# Fitting a Minibinder to the Helices of a Transposase

How does one grip a surface that is greasy and charged at once? Our target, a transposase or perhaps one domain of it, presented helices on which leucines, methionines and aromatic rings lay among lysines and acids. Covering such a surface can release water from the nonpolar groups, but it risks stranding charges without partners.

The target sequence: MKRKRFTEEQIIAVLREHEAGAKAADLARKHGVSEATLYNWKAKYGGLEVSEARRLKALEDENRKLKKLLAESMLDNAAMKELLTKKW

The starting binder, 80 residues forming two helices and a connecting loop: SSELEDIERKLRKIYSRLLAKYQAKLAKVNAKIAEVAAKIIENADDESEEQEILNAEYQKLLSDQELYEANIEVAEERLQ

Here is the predicted structure of the unmutated complex.
């Protein structure tokens, strides 16, 4: 799957096209995304207004930042523990 | 000094192993993402209970993918 950045407004607009009757396969080709992506958008953003989708995106961005910080702490702790306790 | 060189060598070995560990986890998650995506398309009847389960699994896999990518990025930074 090629990652293409879409704004929340664009995603909501595509979902509204789908609700209005456009076929998922046609929308996927039209917008350059997989059908799996379209169904994921529906599951994730279906029924949301743009402001709500933007809030969800902000929370996801914060979650990604927290995952990076966690990875830094966990990997460094594991490495220091192994360095100090392993028989070299 | 040679003591510092020994420590650096040991750390490089450790972070290289951690990098390979998470690269393997990422490869497995990516394969599962492709499998679940294919099932989502095959079961394209909207709003079925099975489709809801597949969508939830897909979201979980994307979250795991993101976590493994973060661990890989950190390990690569430490190996620079």
């Amino acid at each position: 799957m090629k990652r293409k950045r879409f704004t929340e407004e664009q995603i909501i607009a595509v979902l509204r096209e789908h609700e209005a009757g456009a076929k998922a396969a046609d929308l996927a080709r039209k917008h350059g995304v997989s059908e799996a992506t379209l169904y994921n958008w529906k599951a994730k953003y279906g029924g949301l207004e743009v402001s709500e989708a933007r809030r969800l995106k902000a929370l996801e961005d914060e979650n990604r930042k927290l995952k990076k910080l966690l990875a830094e702490s966990m990997l460094d702790n594991a490495a220091m523990k192994e360095l100090l306790t392993k028989k070299w | 000094s040679s003591e510092l060189e020994d420590i650096e060598r040991k750390l490089r070995k450790i972070y290289s192993r951690l990098l390979a560990k998470y690269q393997a986890k990422l490869a497995k998650v990516n394969a599962k993402i492709a499998e679940v995506a294919a099932k989502i398309i095959e079961n394209a009847d909207d709003e079925s209970e099975e489709q809801e389960i597949l969508n939830a699994e897909y979201q979980k896999l994307l979250s795991d993918q993101e976590l493994y990518e973060a661990n890989i990025e950190v390990a690569e930074e430490r190996l620079q």

Every structure and outcome here was computed by a predictive model, and none was measured. Each round made several substitutions in the binder and was compared with the running best, initially the starting design.

## Round 1

Upon Ile14Lys/Ala37Arg/Asn71Leu/Glu73Ala, the complex was predicted to form less readily.

Look at the binder's first helix, where Ile14 had nestled against the target's Ala79, Glu82, Leu83 and Trp88. Lysine gained a salt bridge to that glutamate but let go of the leucine and tryptophan. On the second helix, Ala73 gave up the bridge to target Lys68, while the binder's Arg37 and Leu71 changed little. Either loss could have mattered, and we kept the starting design.

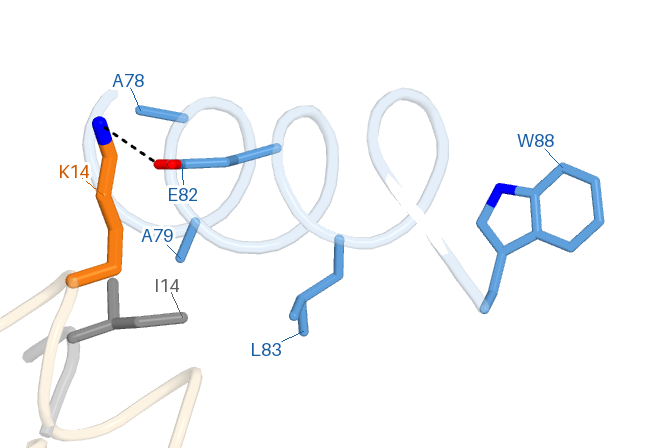
Binder Ile14Lys near target Glu82, Leu83 and Trp88, with the old side chain gray, the new one orange and target residues blue. Only one of the repeated predictions is pictured each time, with dashes for its possible hydrogen bonds; a bond that most other predictions lack is treated as absent in the text.

## Round 2

The verdict on Ala44Phe/Asn71Ser was essentially unchanged predicted binding.

In the binder's loop, Ala44 had touched only target Tyr39. Phenylalanine spread across the target's His18, Ala24, Leu38, Tyr39 and Lys42, a largely nonpolar patch suited to a ring. Meanwhile, binder Ser71 kept target Leu75 but lost Ala71. Broader contact had brought no net benefit, and the starting design stayed.

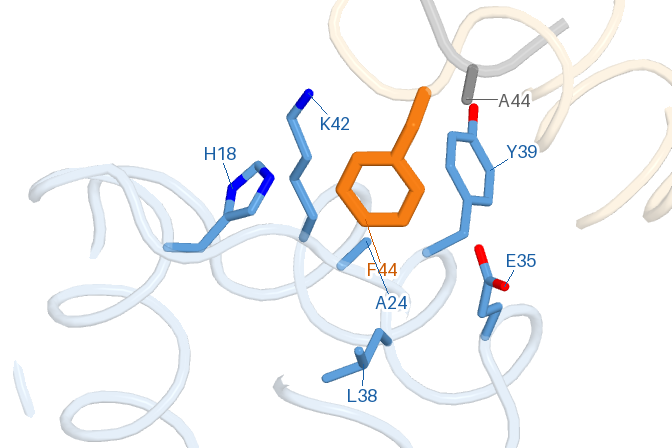
Binder Ala44Phe among target His18, Ala24, Leu38, Tyr39 and Lys42.

## Round 3

Tyr15Phe/Ile41Val/Glu47Lys/Ser63Glu, we noted, left predicted affinity about where it was.

Without its hydroxyl, binder Phe15 lost the hydrogen bond to target Asp76 but still lay against Leu75 and Ala79. The binder's Lys47 gave up a salt bridge to target Lys42, its Glu63 kept only the backbone hydrogen bond with target Lys67, and its Val41 packed as before. The lost bonds seemed dispensable, perhaps because water could replace them. Nothing was carried forward.

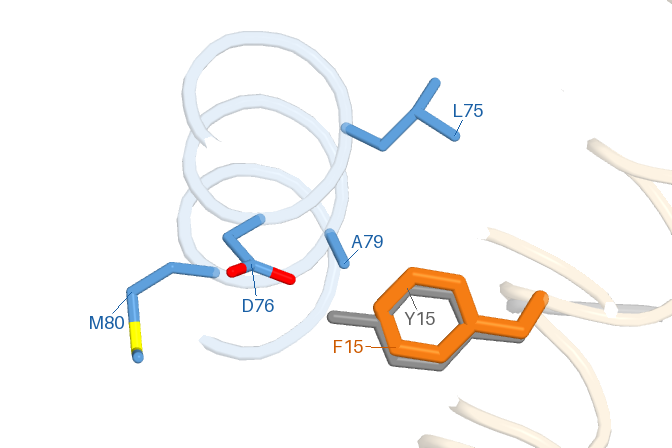
Binder Tyr15Phe beside target Leu75, Asp76 and Ala79.

## Round 4

Upon Ile14Lys/Asn55Met/Ser63Trp/Ala70Gly, the complex was predicted to form far less readily.

No reliable bound arrangement emerged, so we could only speculate. In the binder, lysine again replaced a well-packed isoleucine, a bulky tryptophan replaced the serine bonded to target Lys67, and glycine may have loosened the second helix. Binder Asn55, now methionine, had rested on target Ala43. We discarded the set.

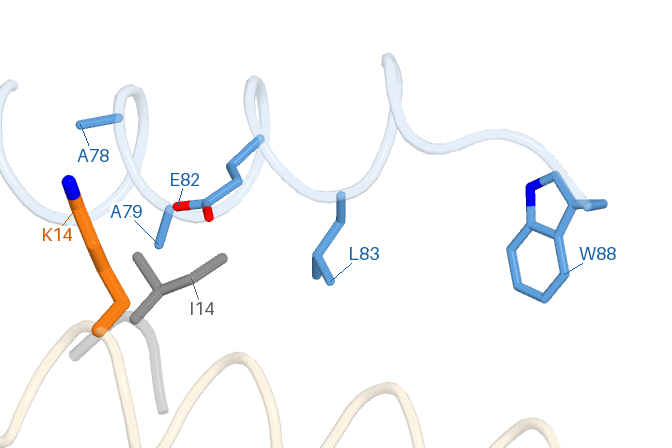
Binder Ile14Lys with target Ala79, Glu82, Leu83 and Trp88.

## Round 5

The verdict on Tyr15Phe/Leu62Ser/Leu67Phe/Arg78Gln was little change in modelled binding.

Binder Phe67 reached beyond target Lys67 to the greasy Leu70 and Met74. Against that, the binder's Phe15 and Gln78 both abandoned target Asp76, and its Ser62 lost a marginal contact. Better packing may have offset the missing polar bonds, or neither mattered much. The starting design remained the running best.

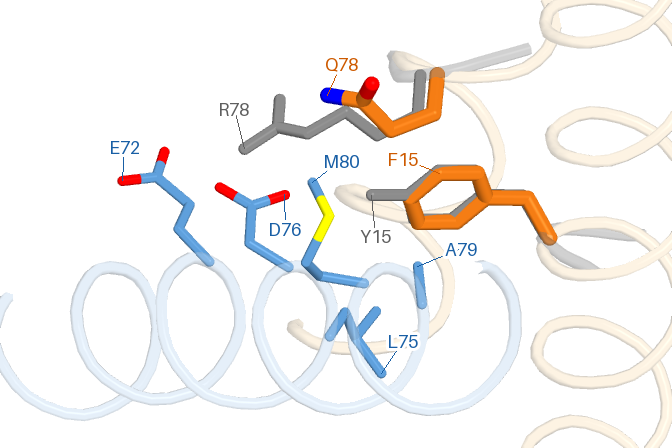
Binder Tyr15Phe and Arg78Gln around target Leu75, Asp76 and Ala79.

## Round 6

Leu67Val/Asn71Tyr/Glu73Tyr left expected affinity roughly as it was.

On the binder's second helix, Val67 still touched target Lys67 and Tyr71 added target Met74, but Tyr73 found no lasting partner. The bridge to target Lys68 had therefore vanished without a net penalty, which cast suspicion on binder Lys14 in round 1. We kept none of these substitutions.

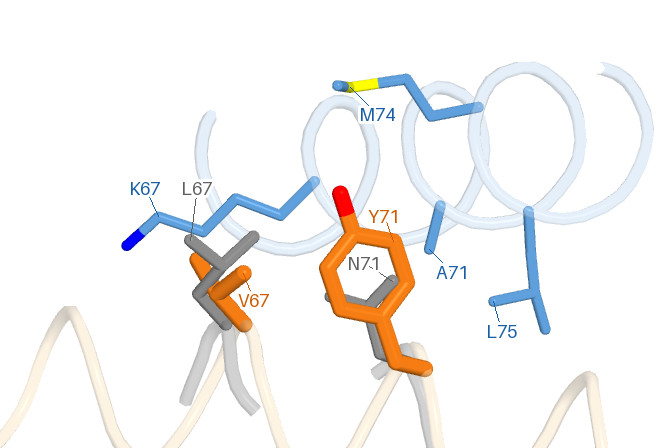
Binder Asn71Tyr and Leu67Val facing target Lys67, Ala71, Met74 and Leu75.

## Round 7

Upon Leu18Gln/Ala44Phe/Gln59Leu/Leu67Phe, the complex was predicted to form more readily.

The binder's Phe44 again covered the patch around target Tyr39, and its Phe67 again reached target Leu70 and Met74. Binder Leu59 traded a hydrogen bond to target Asn40 for packing against Ala43 and Lys44. Binder Gln18 stayed against target Leu75 and added a hydrogen bond to its backbone.

Remember that each phenylalanine had already appeared in a neutral round. Covering several nonpolar patches together may have helped, but no substitution could claim the credit alone. All four entered the new running best.

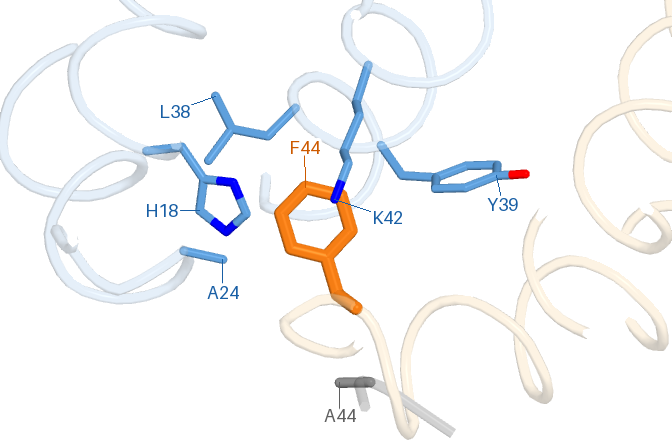
Binder Ala44Phe against target His18, Ala24, Leu38, Tyr39 and Lys42.

## Round 8

The verdict on Ala37Glu/Ile40Leu/Asn71Ser was improved predicted binding.

On the first helix, binder Glu37 gained contact with target Ala36, and binder Leu40 stayed against target Tyr39. On the second, the smaller Ser71 withdrew from target Ala71, which binder Phe67 now touched. Serine may have made room for the ring, although other contacts, with target Ala43 and Lys44, were lost. We carried all three forward.

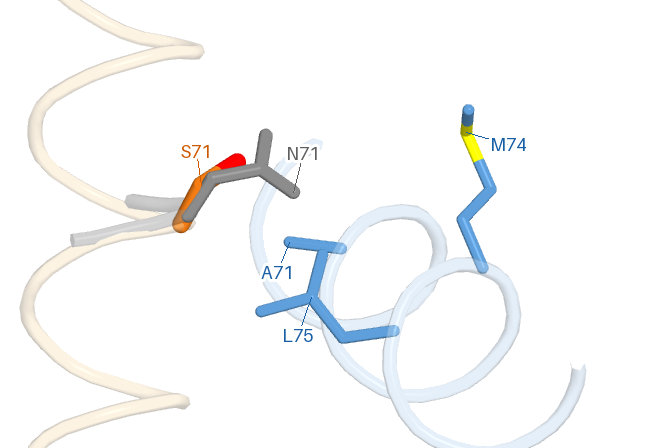
Binder Asn71Ser near target Ala71, Met74 and Leu75.

## Round 9

Gln18Leu/Phe67Leu, we noted, left predicted affinity much the same.

Both substitutions restored starting residues. Binder Leu18 lost the backbone hydrogen bond but still packed against target Leu75. Binder Leu67 released target Leu70 and Ala71 while holding Lys67 and Met74. Apparently neither the glutamine nor the ring was essential here, though both remained in the running best.

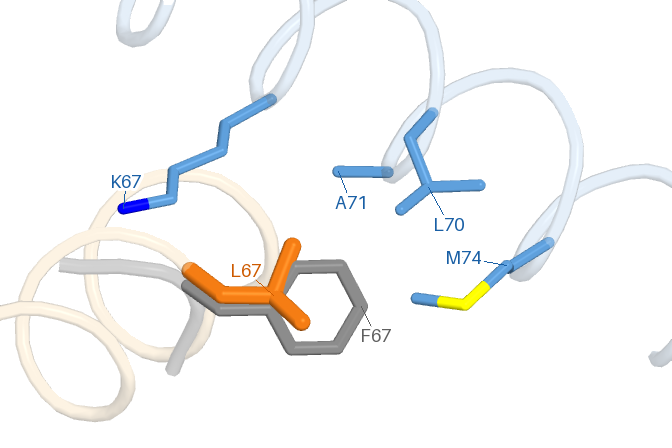
Binder Phe67Leu opposite target Lys67, Leu70, Ala71 and Met74.

## Round 10

Upon Glu37Tyr/Phe44Ile/Phe67Val/Ala70Trp, the complex was predicted to form far less readily.

Both binder phenylalanines gave way to shorter, branched side chains. Ile44 lost the target's His18, Leu38 and side-chain packing with Lys42, while Val67 retained only target Lys67. Binder Tyr37 simply stayed on target Ala36.

Binder Trp70 pressed against target Arg64, Lys67 and Lys68, and neighboring polar bonds to both lysines disappeared. Lost packing and crowding probably compounded each other, and the set was dropped.

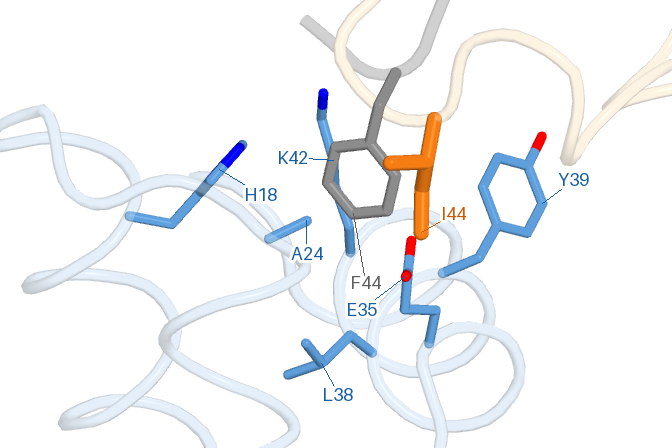
Binder Phe44Ile among target His18, Ala24, Leu38, Tyr39 and Lys42.

## Round 11

The verdict on Arg17Glu/Glu37Gln/Glu77Leu was reduced modelled binding.

Follow the charges. Binder Arg17 had paired with target Glu82, and reversing it put acid beside acid. Binder Leu77 forfeited a salt bridge to target Lys68, while binder Gln37 still touched target Ala36. Removing like-charge encounters with target Lys86 and Glu72 evidently did not compensate. The running best stood.

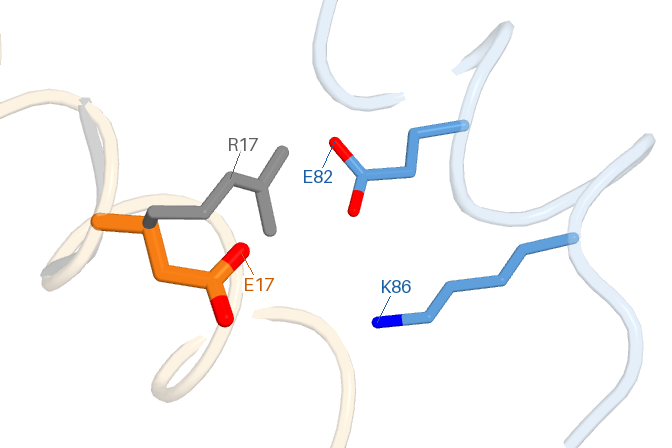
Binder Arg17Glu near target Glu82 and Lys86.

## Round 12

Leu40Ile/Phe67Leu weakened predicted affinity for the target.

Binder Ile40 still met target Tyr39, but this time binder Leu67 touched only target Lys67, losing Met74 as well. Since the same leucine had been tolerated in round 9, context seemed to matter. Isoleucine, which branches close to the backbone, may have seated the binder differently, though the contacts did not establish that. Neither substitution was retained.

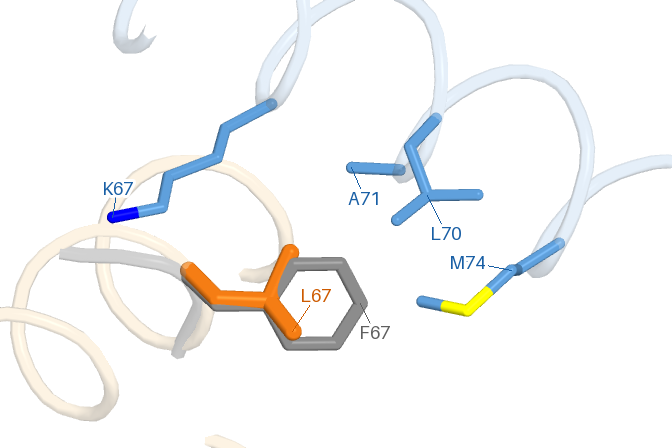
Binder Phe67Leu with target Lys67, Leu70, Ala71 and Met74.

## Round 13

Upon Leu40Ala/Asn55Thr, the complex was predicted to form more readily.

Here both binder helices converged on target Tyr39. Binder Ala40 kept touching it despite being smaller. Binder Asn55 had merely leaned on it, whereas threonine offered it a hydrogen bond and packed against target Ala43. Binder Tyr58 also gained contact with target Asn40. Less bulk and a well-placed hydroxyl plausibly allowed a closer fit, and the pair joined the running best.

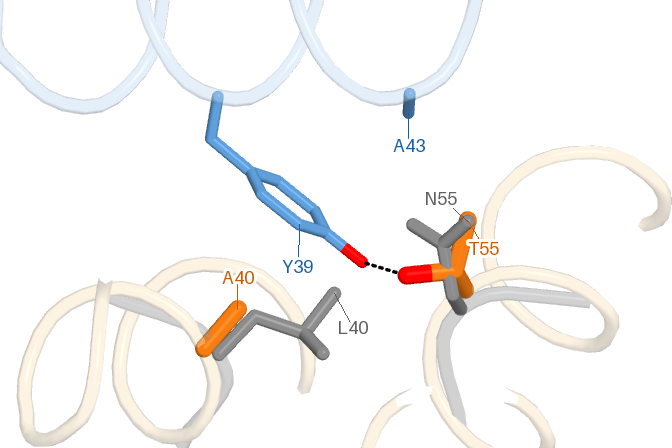
Binder Asn55Thr and Leu40Ala around target Tyr39 and Ala43.

## Round 14

The verdict on Glu73Trp/Val74His/Ala75Tyr was greatly reduced predicted binding.

Binder Val74 had fitted among target Lys68, Ala71, Glu72 and Leu75. Histidine gained a hydrogen bond to target Asp76 but lost Lys68 and Ala71. Binder Trp73 surrendered a salt bridge without finding a partner, and binder Tyr75 leaned on target Leu75.

On the other helix, the binder's Tyr15 and Gln18 lost their hydrogen bonds, suggesting that the added bulk had pried this region apart. We discarded all three.

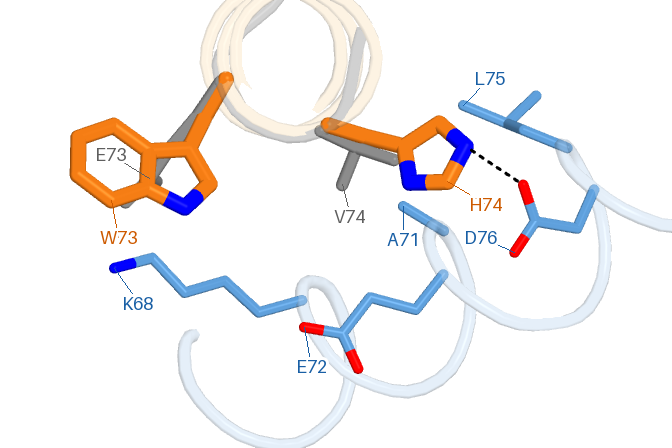
Binder Val74His and Glu73Trp facing target Lys68, Ala71, Glu72, Leu75 and Asp76.

## Round 15

Leu62Phe/Arg78His, we noted, weakened expected affinity.

Binder Phe62 only grazed target Asn40. Binder His78, shorter than arginine and usually uncharged, replaced the salt bridge to target Asp76 with a hydrogen bond. That was a plausible cost, but glutamine there had been tolerated in round 5, so the contacts left the explanation incomplete. The running best was unchanged.

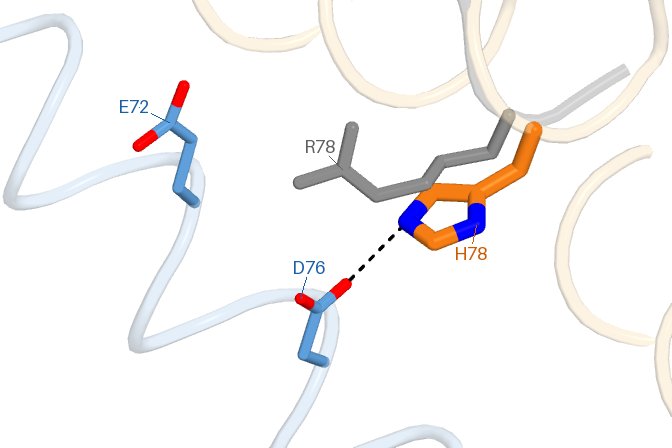
Binder Arg78His beside target Glu72 and Asp76.

## Round 16

Upon Lys10Glu/Leu11Ile/Glu66Ile, the complex was predicted to form about as readily.

Binder Glu10 gained a salt bridge to target Lys86, while binder Ile66 exchanged its bridge to target Lys67 for packing against Arg64 and Lys67. Binder Ile11 kept target Leu83 but lost Met80. These trades appeared to balance, and none was adopted.

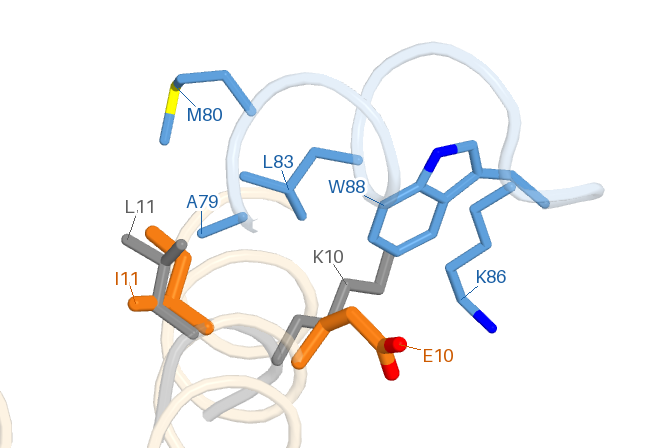
Binder Lys10Glu and Leu11Ile near target Met80, Leu83, Lys86 and Trp88.

## What this target asked of a binder

The overall best came from round 13 and carried Leu18Gln/Ala37Glu/Ile40Ala/Ala44Phe/Asn55Thr/Gln59Leu/Leu67Phe/Asn71Ser. It was predicted to bind far better than the starting design, with a confidently modelled interface.

Its sequence: SSELEDIERKLRKIYSRQLAKYQAKLAKVNAKIAEVEAKAIENFDDESEEQEILTAEYLKLLSDQEFYEASIEVAEERLQ

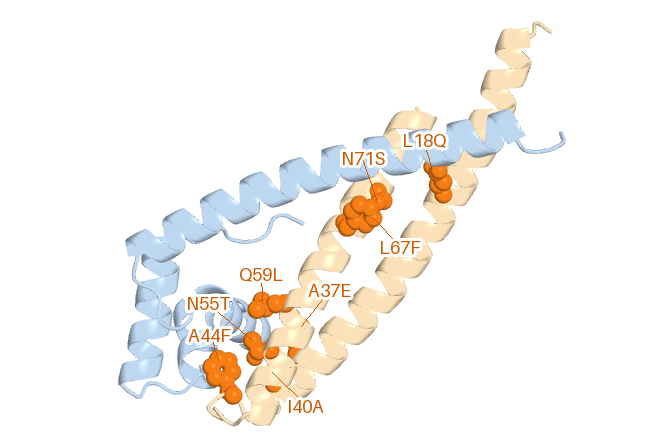
The final complex, with the target pale blue, the binder pale orange and side chains that differ from the start as orange spheres.

Because substitutions always came in groups, the lessons for individual positions remained inferences. Around target Tyr39, the predictions favored an aromatic ring at binder position 44, a small side chain at 40, a hydroxyl at 55 and a nonpolar leucine at 59.

Along the target's long helix, they favored a nonpolar isoleucine at binder position 14, facing target Leu83 and Trp88, and a compact valine at binder position 74. They also favored enough reach at binder position 67 to touch target Met74, with a small serine nearby at 71. Among the charges, the preference was for binder Arg17 opposite target Glu82 and, more tentatively, binder Arg78 opposite target Asp76.

The designs predicted to bind worse suggested what to avoid in the binder: lysine at 14, an acid at 17, shrinking 44 and 67 together, and crowding large rings into 70 or 73 to 75.